Q: The target is an HTH cro/C1-type domain-containing protein from Bacillales, and the binder is an antibody Fv.

Target: MNLPESVGNRIRELRKAKGWTQEQLAEAASLHYSYIGGVERGDRNISLETLAKIITAFQVPAVEIFRFEDETDRRKALDEHMTLISDRSTEEIAAITKINREVIATMGYGVGAKKH

Starting design: VH: QVQLQQSGPRLVRPSQTLSLTCAISGDSVSNSRSSWSWIRQSPSRGLEWLGRTVIIGFLWNDYAVSVKSRITVNPDTSRNQFTLQLNSVTPEDTALYYCARDYEGDDDSVLSHFDYWGQGTLVTVSS VL: QSALTQPASVSGSPGQSITISCTGTSSDLSSSALVNWYQQHPDKAPKVLLYENSKRPSGVSSRFSGSKSGNTASLTISGLQAEDQADYHCSSLAIGGLYVFGGGTKLTVL

Predicted starting complex, target first:
């Protein structure tokens, strides 16, 4: 895995989803325009401080910069589940988790299935 | 050919929740190259963007400051649609509501324009 | 209080050219921002007319042209026709991912 290239591609994906030009991302992140092009191509070994500026400009969790996997049916199902609960309170999420444990136990797909 | 078909009630009482649905054909609500917006139009304020959603490995929503405390936009991948919920409406929320697609395209240049729109739903908020 | 300022109305005779302006602050329409234009006939949804200041989607006449200088964009309609009578809206994507629209311009073809 070439991490600068993978991170750069993900930054480009997120920027394009925002509808931003590279110049608009640079303005939002307080970076030079020419720096963004190199970051997106993976031509720069970006510092954590610079990455933090980009993450802050996007207003996304830092982990989303490192989401490189192709979407699969499994990933899409997991993402849909997370989307359903992500805006719930901590109490609500805990209650949903408790219910889900009971449903999973009933289905026979509980923790430990297919352990090696 | 992308088509956006809106549905939902046309009369809402003050303090209730306005709910509209936009059904998509010719594209997917989960297409990470497309974002899905709600826009409203009134004589006094003209066109006003309310919010958008995009699924790009996670749910990424943005809302206009004027409605941010009251709005939710939700995609539904199983039905290929997205919804608007606007809480605690007042008569000032009376408007013609549109859903629209903003497609990024293949070019690395700025791609942000609304190329497909729903038919519009006139929602009246009154007692 | 639209974020982008457009004249409320413009008029022209068939065959003439007219120009509609769209002006914003540096935060709502920065010098690097790109402007889109939408045409809206009565009782119809807006339709994209120009994007990225001057690009035309397939099926849009070359009579429509656009430019942007600084914080001001312009839509020019040459060879005015009766069907050009409509409302015209500019928009841009402000910093922070928020779309902003102009107040709209009613074009009357005399």
């Amino acid at each position: 895995m070439n991490l600068p290239e993978s991170v750069g591609n993900r930054i480009r994906e997120l920027r394009k989803a925002k509808g931003w030009t590279q110049e608009q991302l640079a303005e939002a992140a307080s970076l030079h325009y020419s720096y963004i092009g190199g970051v997106e191509r993976g031509d720069r070994n970006i510092s954590l401080e610079t990455l933090a500026k980009i993450i802050t400009a996007f207003q996304v969790p830092a982990v989303e910069i490192f989401r490189f996997e192709d979407e699969t049916d499994r990933r899409k199902a997991l993402d849909e589940h997370m989307t359903l609960i992500s805006d719930r309170s901590t109490e609500e999420i805990a209650a949903i988790t408790k219910i889900n444990r009971e449903v999973i136990a009933t289905m026979g797909y509980g923790v430990g299935a297919k352990k090696h | 050919q992308v088509q956006l078909q809106q549905s939902g009630p046309r009369l809402v009482r003050p303090s209730q929740t306005l709910s509209l649905t936009c059904a998509i054909s010719g594209d997917s609500v989960s297409n990470s190259r497309s974002s899905w917006s709600w826009i409203r139009q009134s004589p006094s304020r003209g066109l006003e963007w309310l919010g958008r959603t995009v699924i790009i490995g996670f749910l990424w929503n943005d809302y206009a400051v004027s409605v941010k405390s009251r709005i939710t936009v939700n995609p539904d991948t199983s039905r290929n649609q997205f919804t608007l919920q606007l809480n605690s409406v007042t008569p000032e929320d009376t408007a013609l509501y549109y859903c629209a697609r903003d497609y990024e395209g293949d070019d690395d240049s700025v791609l942000s324009h609304f190329d497909y729109w729903g038919q519009g739903t006139l929602v009246t908020v009154s007692s | 209080q639209s974020a982008l300022t457009q004249p409320a109305s413009v008029s022209g005779s068939p065959g003439q050219s007219i120009t509609i302006s769209c002006t914003g602050t540096s935060s709502d329409l920065s010098s690097s921002a790109l402007v889109n234009w939408y045409q809206q006939h009565p009782d119809k949804a807006p339709k994209v007319l120009l994007y990225e200041n001057s690009k035309r989607p397939s099926g849009v006449s070359s009579r429509f042209s656009g430019s942007k200088s600084g914080n001001t964009a312009s839509l020019t309609i040459s060879g005015l026709q009766a069907e050009d009578q409509a409302d015209y809206h500019c928009s841009s994507l402000a910093i922070g991912g928020l779309y902003v629209f102009g107040g709209g311009t009613k074009l009357t073809v005399l």

With each chain numbered sequentially, how does this design sit on the target?

A: The structures and binding outcomes here all come from computation, and none is measured. Heavy CDR-H2 supplies much of the interface. Heavy Ile56, Phe58 and Trp60 gather around target Leu14, while the nearby heavy framework residue Asp62 forms a salt bridge with target Lys18. Heavy CDR-H3 lies against target Lys16, near the end of a helix, and the light chain covers the following loop, target Gly19 and Trp20, and the start of the next helix. This design is our first reference, and any mutant that beats the reference replaces it.

Q: What does heavy I56L, in CDR-H2, do?

A: It is predicted to be tolerated, with no real change, so the reference stays. Heavy Ile56 rests against target Glu13 and Leu14, and its backbone hydrogen-bonds to target Arg10. Leucine keeps that bond and the Glu13 contact, trading target Leu14 for Ala17. Either hydrophobic shape appears to suit this face of the helix.

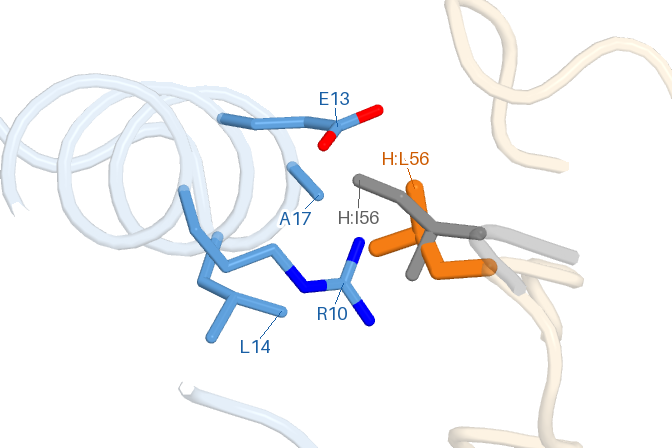
Heavy I56L, with the old side chain in gray, the new one in orange, and target Arg10, Glu13, Leu14 and Ala17 in blue. These views use one predicted model apiece and draw its polar contacts as dashes; the discussion ignores those that don't recur across predictions.

Q: And heavy R52Y, in the same loop?

A: This mutant is predicted to bind more weakly, and arginine stays. Heavy Arg52 hydrogen-bonds to the backbone of target Ala17, although it sits near the like charge of target Lys18. Tyrosine removes that charge, yet the complex has no reliable predicted arrangement. A rigid ring may fit poorly where a flexible hydrogen-bond donor sat.

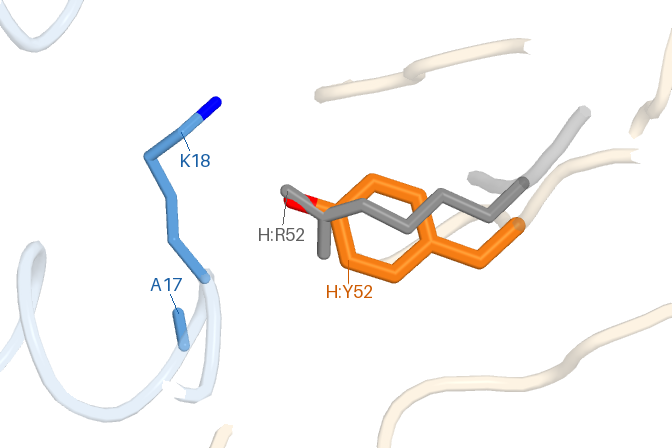
Heavy R52Y beside target Ala17 and Lys18.

Q: What about heavy G57D in CDR-H2 together with light L93F in CDR-L3?

A: The pair comes out behind in the prediction and is dropped. The backbone of heavy Gly57 bonds to target Arg67. Light Leu93 lies against target Gly19 and Trp20, with a backbone hydrogen bond to target Gln24. Both substitutions add bulk, so crowding is plausible, but the mutant cannot be placed with confidence and neither can be blamed alone.

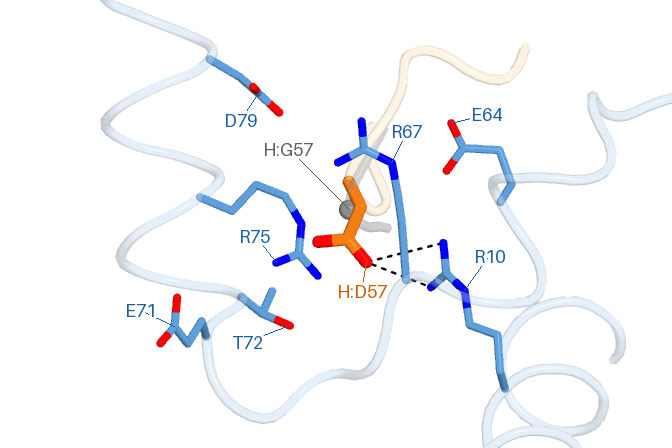
Heavy G57D, with target residues including Arg10, Glu64, Arg67 and Glu71.

Q: How does heavy E104Q, in CDR-H3, fare?

A: It is predicted to bind more tightly and becomes the reference. Heavy Glu104 simply leans on target Lys16, whereas glutamine also hydrogen-bonds to that residue's backbone. An amide can donate a hydrogen bond and a carboxylate cannot, which may explain why losing a negative charge beside a lysine helps. Elsewhere, the backbone of heavy Asp107 gains a bond to target Lys16, and heavy Arg52 loses its bond to target Ala17.

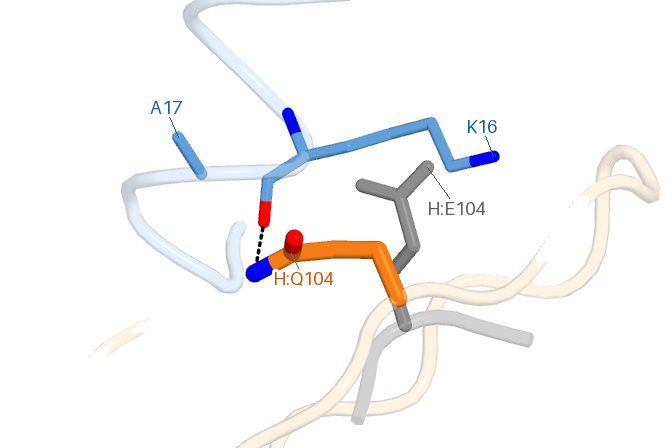
Heavy E104Q next to target Lys16 and Ala17.

Q: What happens with heavy S35W, in CDR-H1?

A: The calculation disfavors it, so serine remains. In the reference, heavy Ser35 hydrogen-bonds to the backbone of target Ala17. The tryptophan mutant yields no dependable structure, but a site where a small hydroxyl reaches the target's main chain probably has little room for an indole.

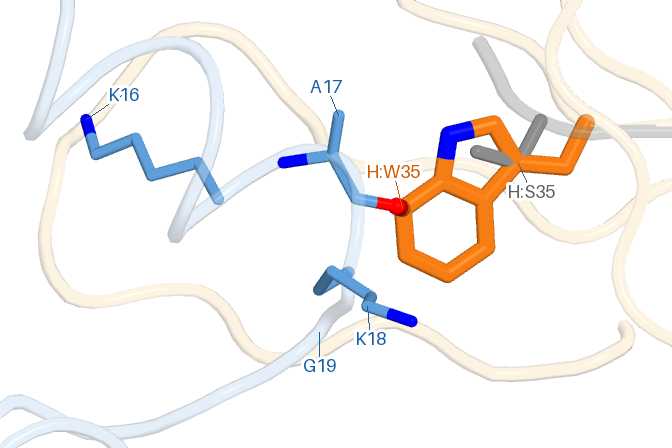
Heavy S35W and target Lys16, Ala17, Lys18 and Gly19.

Q: Back in CDR-H2, what about heavy W60R?

A: It is predicted to be severely damaging and is not kept. Heavy Trp60 spreads across target Leu14, Ala17, Lys18, Phe58 and Val60, a largely nonpolar patch. Where arginine would sit is uncertain. Presumably it cannot replace the broad aromatic surface, and it would bring another positive charge toward target Lys18.

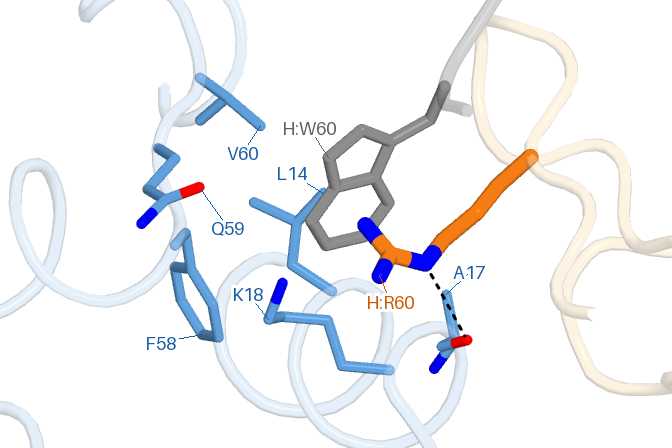
Heavy W60R among target Leu14, Ala17, Lys18, Phe58, Gln59 and Val60.

Q: And heavy I56N?

A: This mutant falls far behind in the prediction, leaving the reference unchanged. No trustworthy arrangement emerges to compare with isoleucine's packing against target Glu13 and Leu14. Asparagine is close to leucine in shape but polar, and leucine is tolerated, so hydrophobic character seems to be what this position needs.

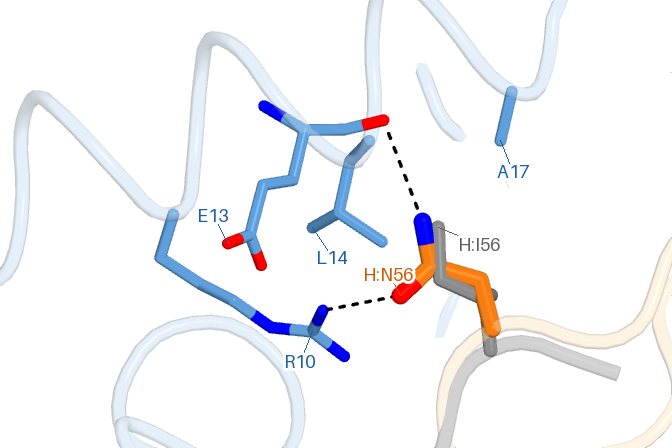
Heavy I56N facing target Arg10, Glu13, Leu14 and Ala17.

Q: What does light I95A do in CDR-L3?

A: It comes out about level in the prediction, so isoleucine is retained. Light Ile95 only grazes target Glu27, and alanine makes no lasting contact, while heavy Ser32 picks up a hydrogen bond to target Glu71. In this reference there is apparently little packing to lose by shortening the side chain.

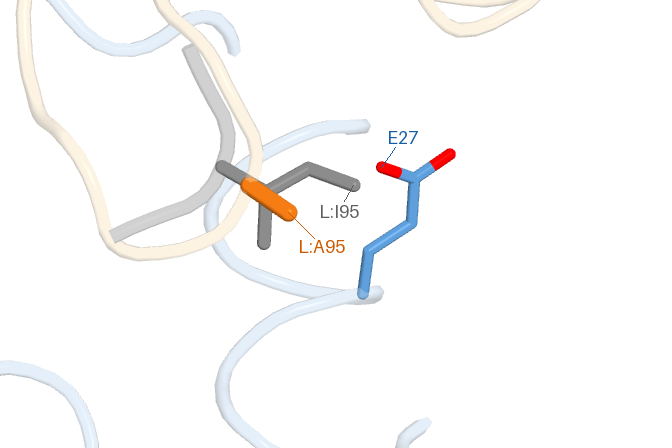
Light I95A near target Glu27.

Q: How about light L93V, in that loop too?

A: It is predicted to bind much more tightly, and it joins heavy E104Q in the reference. Valine keeps leucine's contact with target Gly19 and its backbone bond to target Gln24, but gives up target Trp20. Light Ile95 now settles against target Trp20 and Gln24, and heavy Arg52 regains its bond to the backbone of target Ala17. The shorter side chain may let its neighbors seat better.

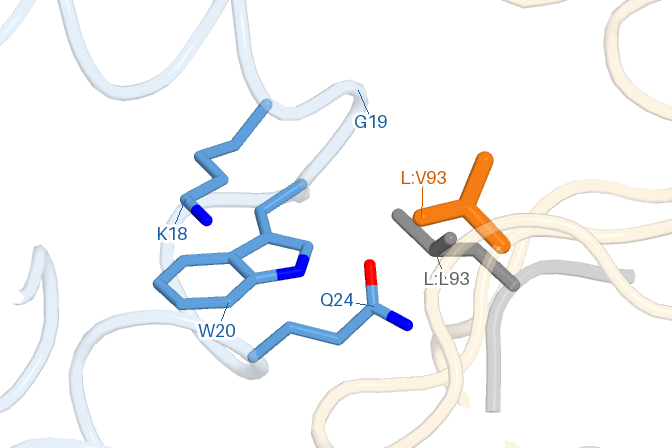
Light L93V alongside target Lys18, Gly19, Trp20 and Gln24.

Q: What if heavy R52T is combined with light I95F?

A: The combination is strongly disfavored by the calculation, and neither substitution is carried forward. Heavy Thr52 has no stable contact to replace arginine's bond to target Ala17. Light Ile95 touches target Trp20, Gln24, Glu27 and Ala28, while phenylalanine keeps only the last two. Light Leu98 also comes away from target Lys18. Both sites lose contacts, so the cost cannot be assigned to one.

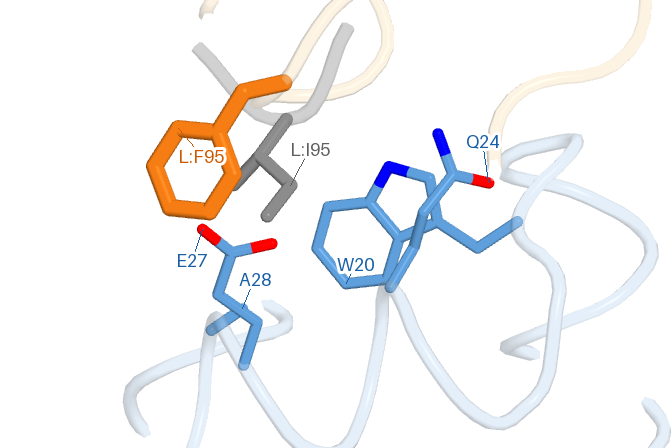
Light I95F with target Trp20, Gln24, Glu27 and Ala28.

Q: What is the outcome for heavy L111Y, in CDR-H3?

A: Predicted binding is essentially unchanged, and the reference keeps leucine. Heavy Leu111 touches target Ala17 and shares a main-chain hydrogen bond with target Lys16. Tyrosine holds no persistent contact, and light Ile95 loses target Trp20. Heavy Arg33 approaches the like charge of target Lys16, but heavy Asp108 gains a salt bridge with target Arg12, which might offset the losses.

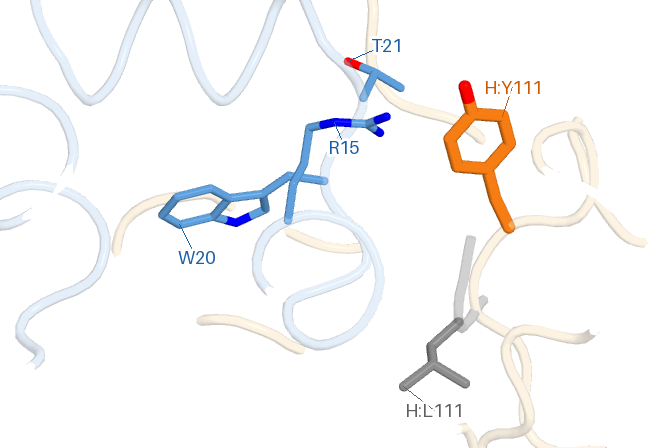
Heavy L111Y, with the old binder overlaid on the new pose, near target Arg15, Trp20 and Thr21.

Q: And heavy D102A with heavy Q104I, both in CDR-H3?

A: Together they are predicted to be advantageous, and both enter the reference. Heavy Gln104 by now only rests against target Lys16, whereas isoleucine reaches target Ala17 as well. Heavy Val110 also gains contact with target Trp20. Neither aspartate nor alanine at heavy position 102 consistently touches the target. Added nonpolar packing is a plausible reason, but removing the aspartate could also affect the loop, so the credit belongs to the pair.

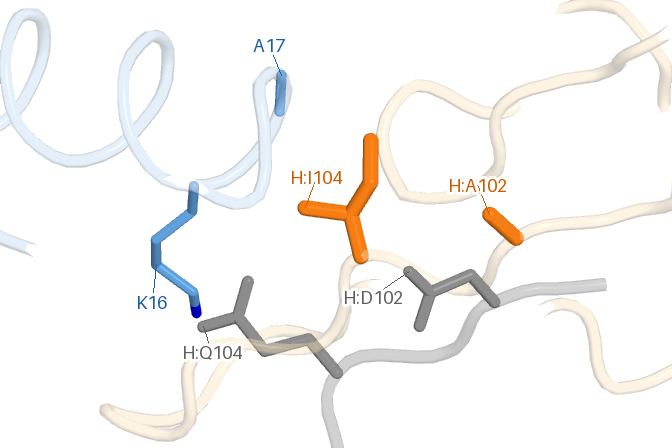
Heavy Q104I and D102A, with target Lys16 and Ala17.

Q: What comes of heavy F58Y in CDR-H2 plus light L34P in CDR-L1?

A: Much weaker binding is predicted, and the reference stands. Heavy Phe58 contacts target Leu14, Val60 and Glu64, and tyrosine exchanges Leu14 for target Pro61. Light Pro34 touches target Thr21 as leucine does. Heavy Ile56 also loses target Leu14, and light Ile95 loses target Gln24 and Glu27, though light Ser32 gains a hydrogen bond to the latter. The hydroxyl may disturb the hydrophobic cluster, or proline may distort its loop, and this mutant cannot separate the two.

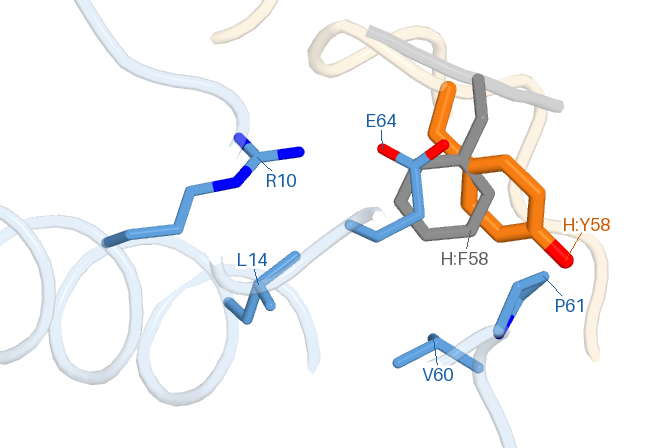
Heavy F58Y amid target Arg10, Leu14, Val60, Pro61 and Glu64.

Q: How does light V93I compare?

A: It comes out behind in the prediction, so valine stays. Isoleucine preserves the backbone bond to target Gln24 but loses target Gly19. Light Ile95 lifts off target Gln24, Glu27 and Ala28, while light Ser32 gains a bond to target Glu27. Isoleucine shares valine's branching and leucine's size, which suggests that valine's advantage depends on being small.

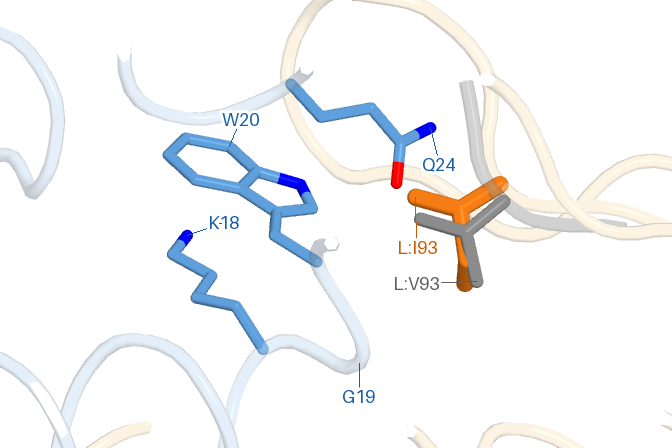
Light V93I beside target Lys18, Gly19, Trp20 and Gln24.

Q: Which design ranks highest overall?

A: The one carrying heavy D102A, heavy E104I and light L93V, which is predicted to bind far more tightly than the start and has a confidently modelled interface.

Final design: VH: QVQLQQSGPRLVRPSQTLSLTCAISGDSVSNSRSSWSWIRQSPSRGLEWLGRTVIIGFLWNDYAVSVKSRITVNPDTSRNQFTLQLNSVTPEDTALYYCARAYIGDDDSVLSHFDYWGQGTLVTVSS VL: QSALTQPASVSGSPGQSITISCTGTSSDLSSSALVNWYQQHPDKAPKVLLYENSKRPSGVSSRFSGSKSGNTASLTISGLQAEDQADYHCSSVAIGGLYVFGGGTKLTVL

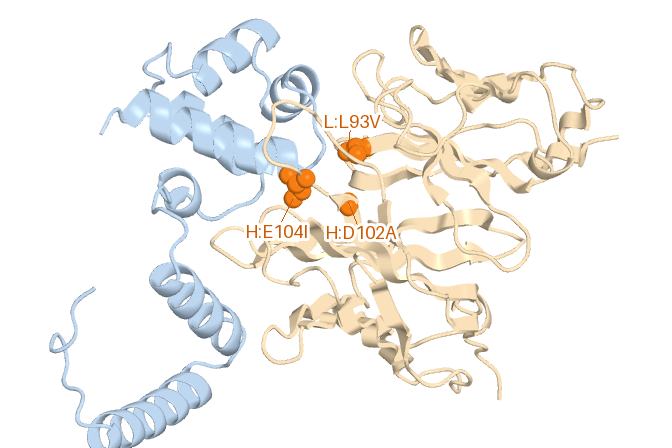
The whole final complex, with the target in pale blue, the binder in pale orange, and side chains that differ from the start as orange spheres.

Q: So what does this target want from a binder?

A: The predictions favor a hydrophobic cluster around target Leu14, with tryptophan at heavy 60 and isoleucine or leucine at heavy 56. Heavy Phe58 completes it, although its replacement appears only in a pair. Near target Lys16 and Ala17, they favor the hydrogen-bond donors heavy Arg52 and Ser35, and an uncharged residue at heavy 104, best of all isoleucine alongside heavy Ala102. Heavy Asp62 keeps its salt bridge with target Lys18. At target Gly19, they favor a compact valine at light 93, with light Ile95 lying across target Trp20 and the following helix.

They disfavor asparagine at heavy 56 and arginine at heavy 60, which put polarity into the cluster, as well as bulky rings at heavy 35 and 52 and side chains larger than valine at light 93.